# Reading a Nanobody Loop Against PqqD

The surface of the target covered by this binder is a mixed one, greasy in its middle and acidic along its edge. The target is PqqD, the coenzyme PQQ synthesis protein D from Eubacteriales, which takes part in making the redox cofactor PQQ.

Target sequence: MDRNTLIHLKKQISVTDLSGEKVMIDFDSGKYYMLKGVGNDIWDLIQSDITAGEIINKLLSEYDVTEDVCTSSVFTFLTKLKEIEFID

The apolar part of the site was formed by V38, L59, V65, V69 and C70, with the aromatic ring of Y63 among them. D41, E62 and D64 supplied negative charge. K36, G37, S61 and S73 completed the patch, which was built from both helices and loops.

The binder was a nanobody, numbered sequentially along the chain shown. Most substitutions fell in its third binding loop, CDR3.

Starting binder sequence: QVQLQESGGGLVQPGGSLRLSCSASGSTSGIVIMGWYRQALGKQRELVANITSGGSTKYIDSVKGRFTISRDNAKNMVYLQMNSLKPEDTAVYFCNAKARFGGINFGLKKYWGQGTQVTVSS

The predicted pose of the binder on its target:
Amino acid sequence: MDRNTLIHLKKQISVTDLSGEKVMIDFDSGKYYMLKGVGNDIWDLIQSDITAGEIINKLLSEYDVTEDVCTSSVFTFLTKLKEIEFID
Amino acid sequence: QVQLQESGGGLVQPGGSLRLSCSASGSTSGIVIMGWYRQALGKQRELVANITSGGSTKYIDSVKGRFTISRDNAKNMVYLQMNSLKPEDTAVYFCNAKARFGGINFGLKKYWGQGTQVTVSS
């Protein structure tokens, strides 16, 4: 994964708001996923096709965070979404 | 989410004074730092002053002794008293808040007001 990777959501995910954080239910696997902190902002950004670099740039503008930490955190989150087959 | 609204900008002669105010509303419990930034025409936005919830302040050198930042935690207000204004202080002044939103290791989320124009005309 790099900054030019296009992030495309593969399927509609059932999302329930619990105490201001999103809980995602994947009925195919029977698993629940809770989005915390910046994960909620990343989830909102990928509802339309977007590159990983555009996500990083938006978060750098919105958070007091270094580029290295932001990049690492975004790639870790997106790689997890790819492993569970939410994105291509 | 945090909404910030500035007031108190305007036109003033050199040597004059203005007091800027900023109110914070919405999800304000996570706010750690509030402050003022400014952006002059054709320049990048720069820090002017910050204040923590505990009252610690920081100023850029060019405003020390002339500007005073203060806050009222009960009202979620921050103020910038600007004295001895100079033409080089002319800019749009933006209120800023930095807040904790989950994710302890990611950093603070930054919120901005719409800005208020300060013009110091000779």

Every complex described here was modelled and every binding outcome predicted from those models; nothing was measured. For the starting design, the modelling gave no placement on the target that could be trusted, so its contacts were unknown. Each candidate was compared with the parent, meaning the best design so far.

## G to A at position 102, F to Y at position 106, G to A at position 107

These three substitutions sat in CDR3. Two added a methyl group to a glycine, and the third added a hydroxyl to an aromatic ring. The parent's contacts here were unknown. Predicted binding was reduced, and the starting design remained the parent. The candidate had no reliable placement either, so the contacts could not explain the loss or divide it among the three.

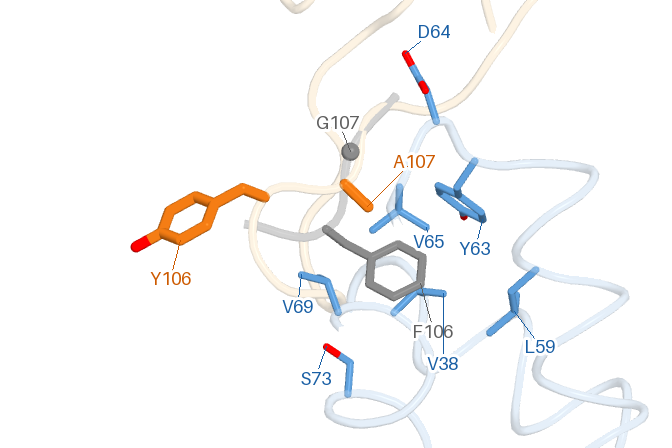
Close-up of F to Y at position 106 and G to A at position 107, old side chains gray, new ones orange and target residues blue, including V38, L59, Y63 and V69. Throughout, dashed lines are the polar contacts of just the one model drawn; the description keeps to bonds found in a majority of the models.

## G to R at position 107, L to T at position 108

Here a glycine became a long, positively charged residue, and its greasy neighbor became a small polar one. What either had touched was still unknown. The candidate showed a predicted loss, and the parent stayed as it was. With no dependable model of the complex, the two effects could not be separated.

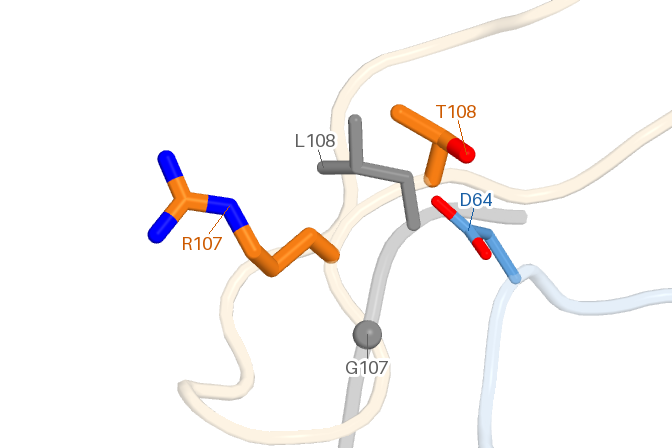
Close-up of G to R at position 107 and L to T at position 108, with target residue D64.

## F to M at position 101

This single substitution exchanged a flat aromatic side chain for a flexible, unbranched one, both apolar. The old residue's contacts were not known. Predicted binding was improved, and the candidate became the parent. M101 now rested against the target's G37 and Y63. A flexible apolar chain probably suits this spot, though the lack of a trusted earlier model prevented a direct comparison.

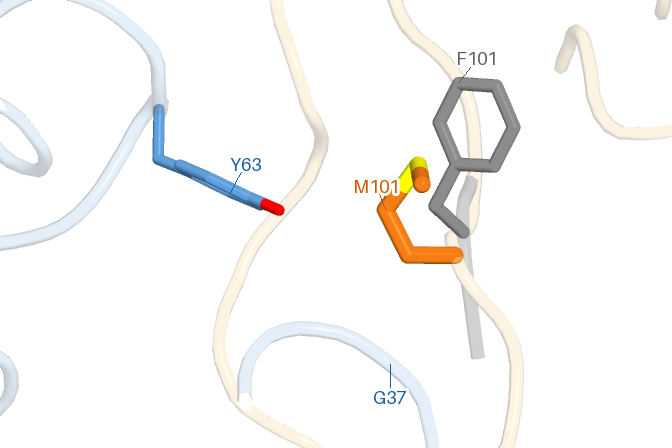
Close-up of F to M at position 101, with target residues G37 and Y63.

## I to M at position 104, N to E at position 105, F to G at position 106

In the new parent, F106 was the large apolar contact, lying against V38, L59, Y63, V65, C70 and S73. I104 and N105 had no lasting contact with the target. Together the three substitutions brought a predicted gain, and the candidate was carried forward. M104 took over most of the surface that F106 had covered, while E105 and G106 made only slight contacts. M101 also reached V38, and the backbones of G102 and G103 formed hydrogen bonds with V38 and S73. A likely reading is that methionine filled the greasy patch from a new position, but the three were never tested apart.

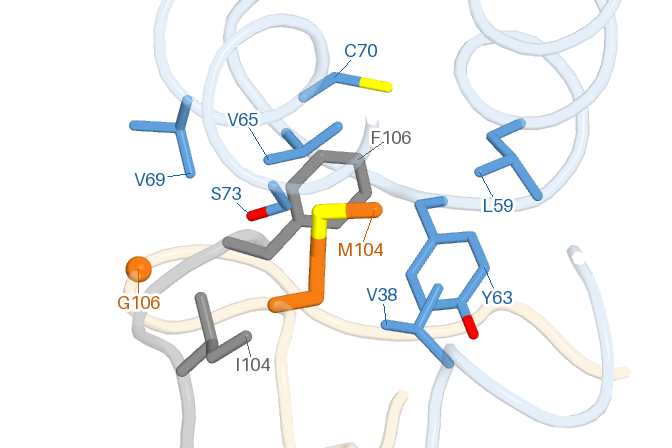
Close-up of I to M at position 104 and F to G at position 106, the old binder laid onto the new pose, with target residues including V38, L59, Y63 and C70.

## G to I at position 102

G102 paired with the target's V38, backbone to backbone. The substitution gave this position a sizeable apolar side chain. Predicted binding was improved, and I102 entered the parent. The pairing with V38 was unchanged and the new side chain had no listed contact of its own, so the contacts do not explain the gain.

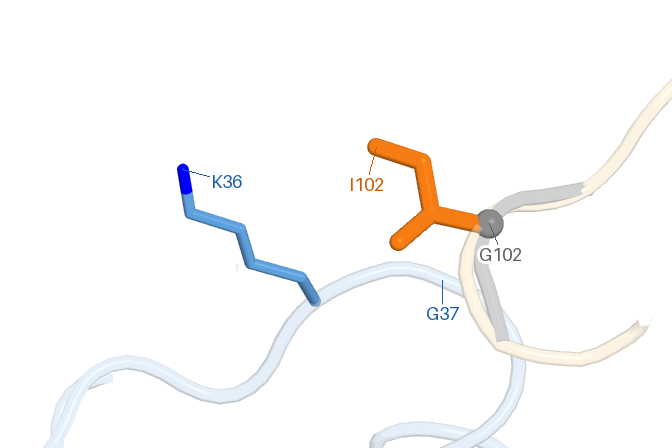
Close-up of G to I at position 102, with target residues K36 and G37.

## K to S at position 110

K110 did several jobs. Its side chain hydrogen-bonded to the backbone of S61, its backbone paired with that of E62, and it lay against E62, Y63 and D64. Serine is much shorter and uncharged. The candidate suffered a large predicted loss and was dropped. Its placement could no longer be trusted. Serine was probably too small to replace the lysine's broad contact.

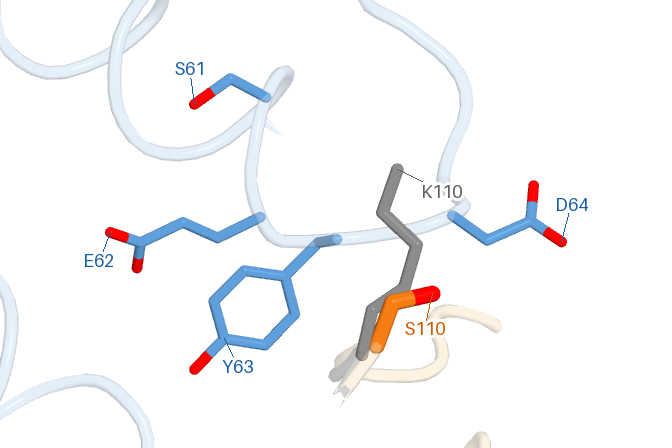
Close-up of K to S at position 110, with target residues S61, E62, Y63 and D64.

## M to V at position 104

M104 covered V38, L59, Y63, V65, C70 and S73. Valine is also apolar, but shorter and branched. Predicted binding was greatly reduced, and the parent kept its methionine. V104 still met V38, Y63 and V65 but lost L59, C70 and S73, and K110 lost its side-chain hydrogen bond to S61. Valine was probably too short to cover the patch.

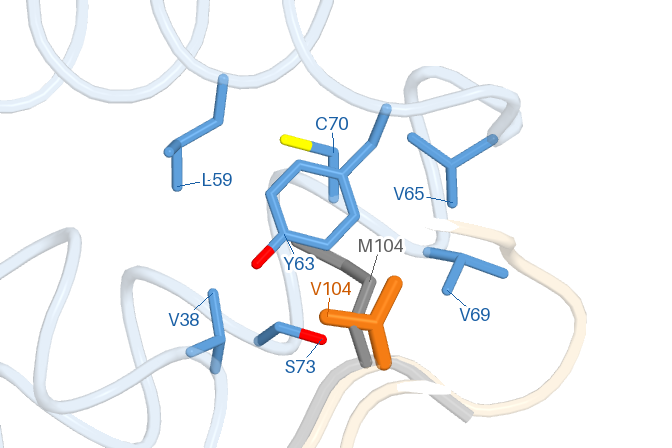
Close-up of M to V at position 104, with target residues including V38, L59, Y63, V65 and C70.

## I to T at position 33, G to P at position 106

Position 33 lies in the first binding loop, CDR1, where isoleucine had no steady contact with the target. G106 only grazed V65. The pair produced a predicted gain and became part of the parent. P106 settled against V69, and K98 now lay against D64, although M104 gave up V38 and S73. T33 still made no steady contact. Proline's apolar surface plausibly suits V69, but the share owed to each substitution remains unknown.

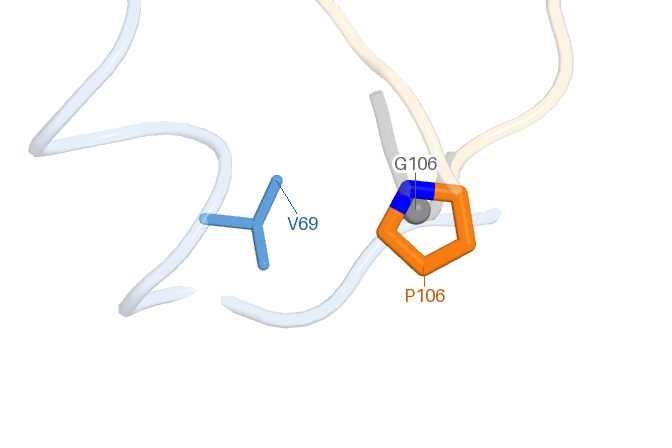
Close-up of G to P at position 106, with target residue V69.

## K to R at position 98, M to V at position 104, L to I at position 108

In this parent, K98 formed a salt bridge with D64 and lay against it. M104 covered L59, Y63, V65 and C70, while L108 paired with D64 through its backbone. The triple substitution brought a large predicted loss, and the parent stood. No trustworthy placement remained. The valine is a reasonable suspect, having been costly alone in an earlier parent, but arginine and isoleucine were not isolated.

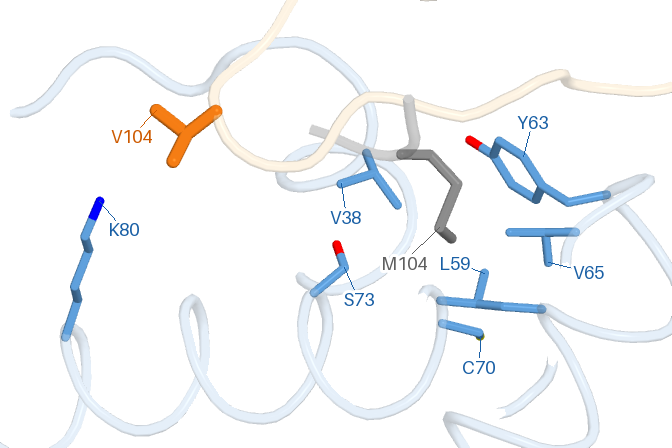
Close-up of M to V at position 104, the variant laid onto the earlier design's pose, with target residues including V38, L59, Y63 and C70.

## G to R at position 103

The backbone of G103 hydrogen-bonded to S73. Arginine put a long, charged side chain where there had been none. Predicted binding fell sharply, and the parent was retained. The model no longer gave a dependable interface. The sheer size of arginine may have been too much for this position.

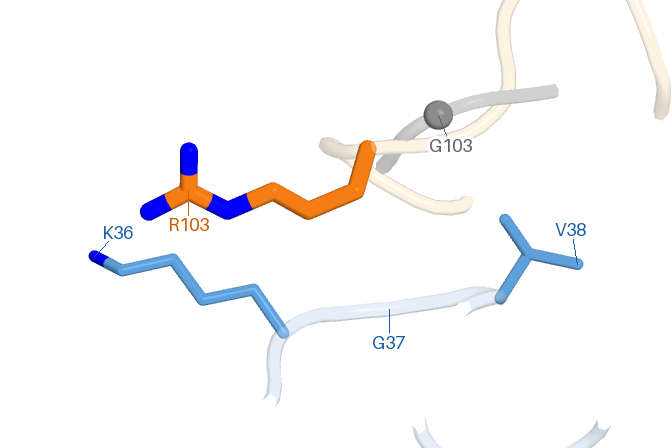
Close-up of G to R at position 103, the variant laid onto the earlier design's pose, with target residues K36, G37 and V38.

## M to I at position 104

M104 still lay over L59, Y63, V65 and C70. Isoleucine is similarly greasy, but branched and shorter in reach. The candidate showed a large predicted loss, so methionine stayed. I104 touched V38, Y63, V65, C70 and S73, but not L59. Valine had lost L59 too, which suggests that methionine's longer chain matters for reaching it.

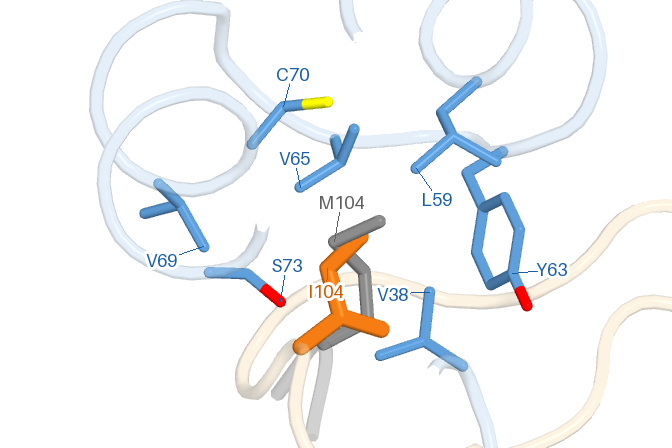
Close-up of M to I at position 104, with target residues including V38, L59, Y63, V65 and C70.

## G to A at position 103

G103 still held S73 through its backbone. Alanine adds just one methyl group, the smallest side chain available. Even so, the predicted loss was large, and the parent did not change. The candidate's placement was unreliable. It appears that even a small side chain is poorly tolerated here.

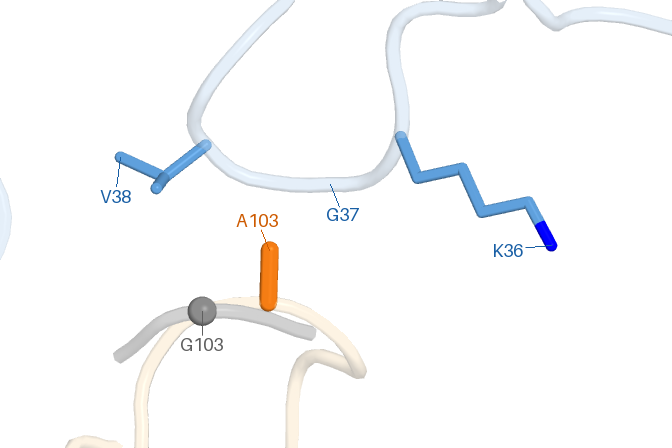
Close-up of G to A at position 103, with target residues K36, G37 and V38.

## K to I at position 110

K110 kept its side-chain hydrogen bond to the backbone of S61, its backbone pairing with E62, and its contact with E62, Y63 and D64. Isoleucine removes the charge but keeps considerable bulk. Predicted binding was essentially unchanged, and the parent kept its lysine. I110 lost only the bond to S61. Set beside the serine result, this suggests that bulk matters more than charge at this position.

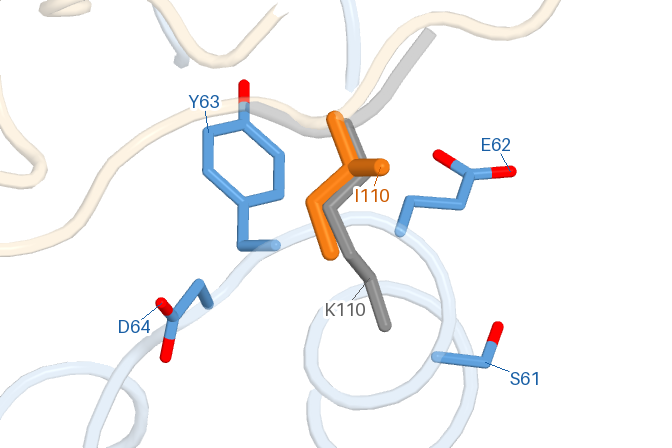
Close-up of K to I at position 110, with target residues S61, E62, Y63 and D64.

## G to K at position 103, K to R at position 109

G103 contributed its backbone bond to S73. K109 formed a salt bridge with D41 and lay against Y63. Arginine preserves the positive charge at 109, whereas lysine adds a long side chain at 103. Together they caused a large predicted loss, and neither was kept. No reliable interface was left to inspect. The earlier substitutions at 103 make that position a likely contributor, leaving arginine at 109 unjudged.

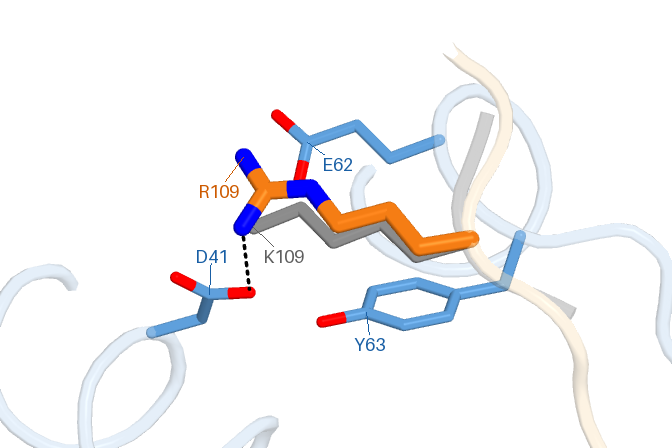
Close-up of K to R at position 109, with target residues D41, E62 and Y63.

## L to D at position 108

L108 paired with D64, backbone to backbone. Aspartate replaced its greasy side chain with a negative charge. Predicted binding was greatly reduced, and leucine remained in the parent. The backbone pairing survived, so its loss cannot be the cause. Repulsion between the new charge and the acidic D64 is a plausible one.

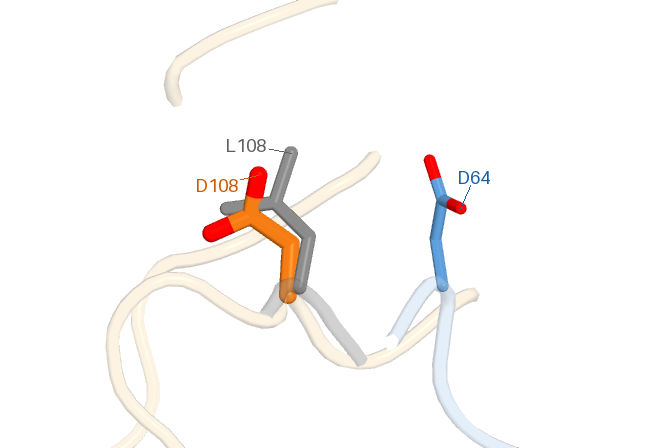
Close-up of L to D at position 108, with target residue D64.

## K to L at position 109

K109 held D41 by a salt bridge and lay against Y63. Leucine is apolar and carries no charge. The result was a large predicted loss, and the parent was unchanged. The complex could not be placed with confidence. Leucine cannot form a salt bridge with D41, which probably explains at least part of the loss.

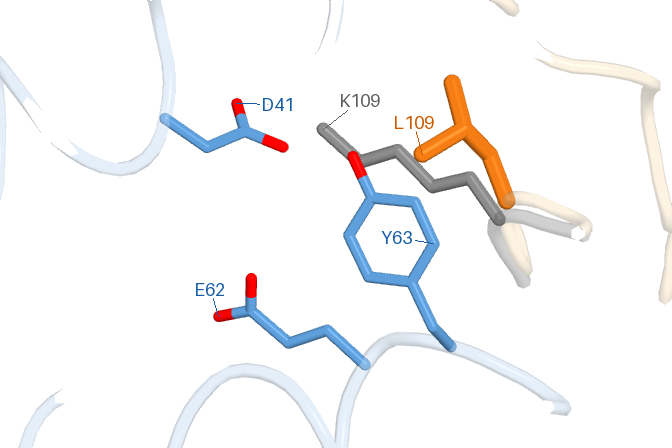
Close-up of K to L at position 109, the variant laid onto the earlier design's pose, with target residues D41, E62 and Y63.

## I to V at position 102, G to Y at position 103, L to P at position 108

All three parent residues worked through their backbones: I102 with V38, G103 with S73, and L108 with D64. The substitutions trimmed one side chain, added a bulky aromatic one, and introduced proline. Predicted binding dropped heavily, and the parent stood. No dependable contacts remained. Tyrosine's bulk at 103 may have contributed, but the individual effects cannot be separated.

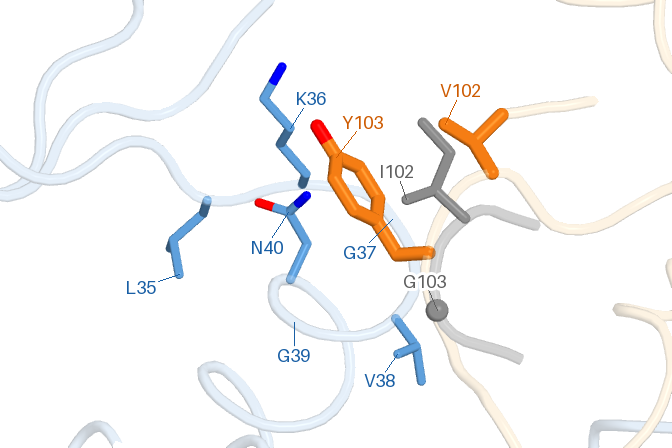
Close-up of I to V at position 102 and G to Y at position 103, the variant laid onto the earlier design's pose, with target residues including K36, G37, V38 and N40.

## G to L at position 103, E to D at position 105, G to A at position 107

G103 bonded to S73 through its backbone, while E105 made slight contact with V69, and G107 with D64 and V65. The new residues were a bulky apolar one, a shorter acid and a slightly larger neighbor. The candidate showed a large predicted loss and was not adopted. Its modelled placement was not reliable. Leucine's size at 103 is a likely factor, while the other two remain unresolved.

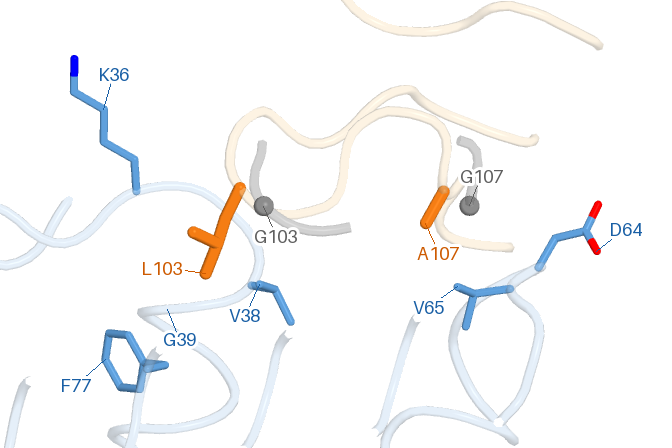
Close-up of G to L at position 103 and G to A at position 107, with target residues including K36, V38, D64 and V65.

## G to H at position 103

G103 again offered its backbone to S73. Histidine adds a polar, aromatic ring. A large predicted loss followed, and glycine stayed in the parent. Yet the bond to S73 persisted, and M104 even regained V38. The listed contacts therefore do not explain the result, though it fits the pattern that side chains are costly at 103.

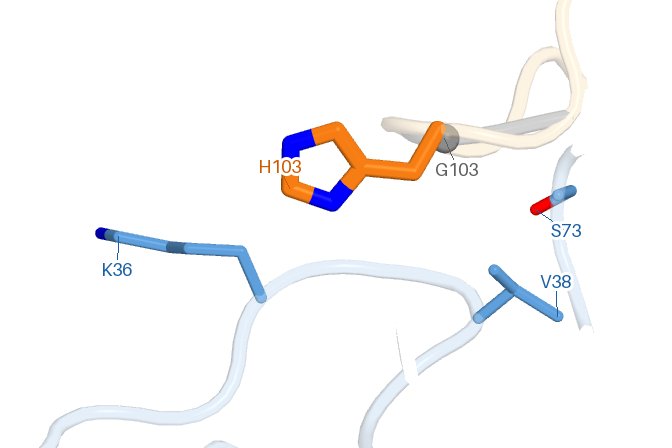
Close-up of G to H at position 103, with target residues K36, V38 and S73.

## The best design and its lessons

The overall best was the parent that emerged from the paired substitutions at positions 33 and 106. It differed from the start by T33, M101, I102, M104, E105 and P106, and showed a large predicted gain over it.

Final binder sequence: QVQLQESGGGLVQPGGSLRLSCSASGSTSGIVTMGWYRQALGKQRELVANITSGGSTKYIDSVKGRFTISRDNAKNMVYLQMNSLKPEDTAVYFCNAKARMIGMEPGLKKYWGQGTQVTVSS

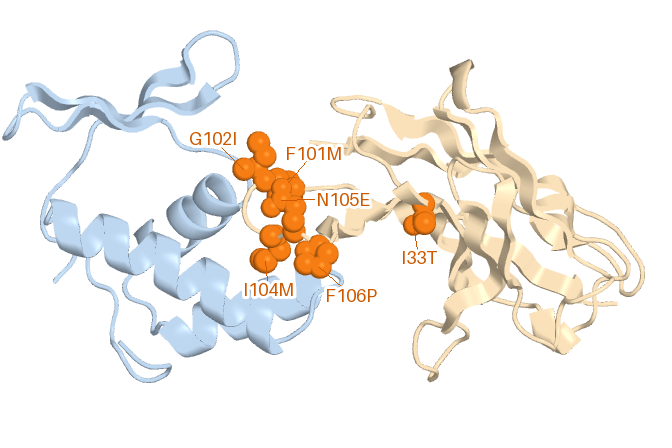
The whole final complex, target pale blue and binder pale orange, with the side chains that differ from the start as orange spheres.

This target presents a greasy patch with an acidic border, and the predictions favor a CDR3 that answers both. At its center they favor methionine at 104, long enough to cover L59, Y63, V65 and C70; the shorter, branched valine and isoleucine each fared much worse alone. Methionine at 101 extends the apolar contact over G37, V38 and Y63. Proline at 106 may help by covering V69, though it was tested only alongside the change at 33.

Position 103 should stay glycine, according to the predictions. Alanine, arginine and histidine were each costly alone, and every combination that changed this residue also lost. Isoleucine at 102 was favored over glycine, for reasons the contacts do not show.

Along the acidic border, the predictions favor lysine at 109, facing D41, over uncharged leucine; arginine there was never tested alone. Position 110 seems to need bulk, since isoleucine matched lysine while serine did not. Lysine at 98 pairs well with D64 in the model, but its own importance was not isolated. At 108, leucine is favored and a negative charge is best avoided so close to D64. The other replacements at 108 came only in combinations, so their individual costs remain open.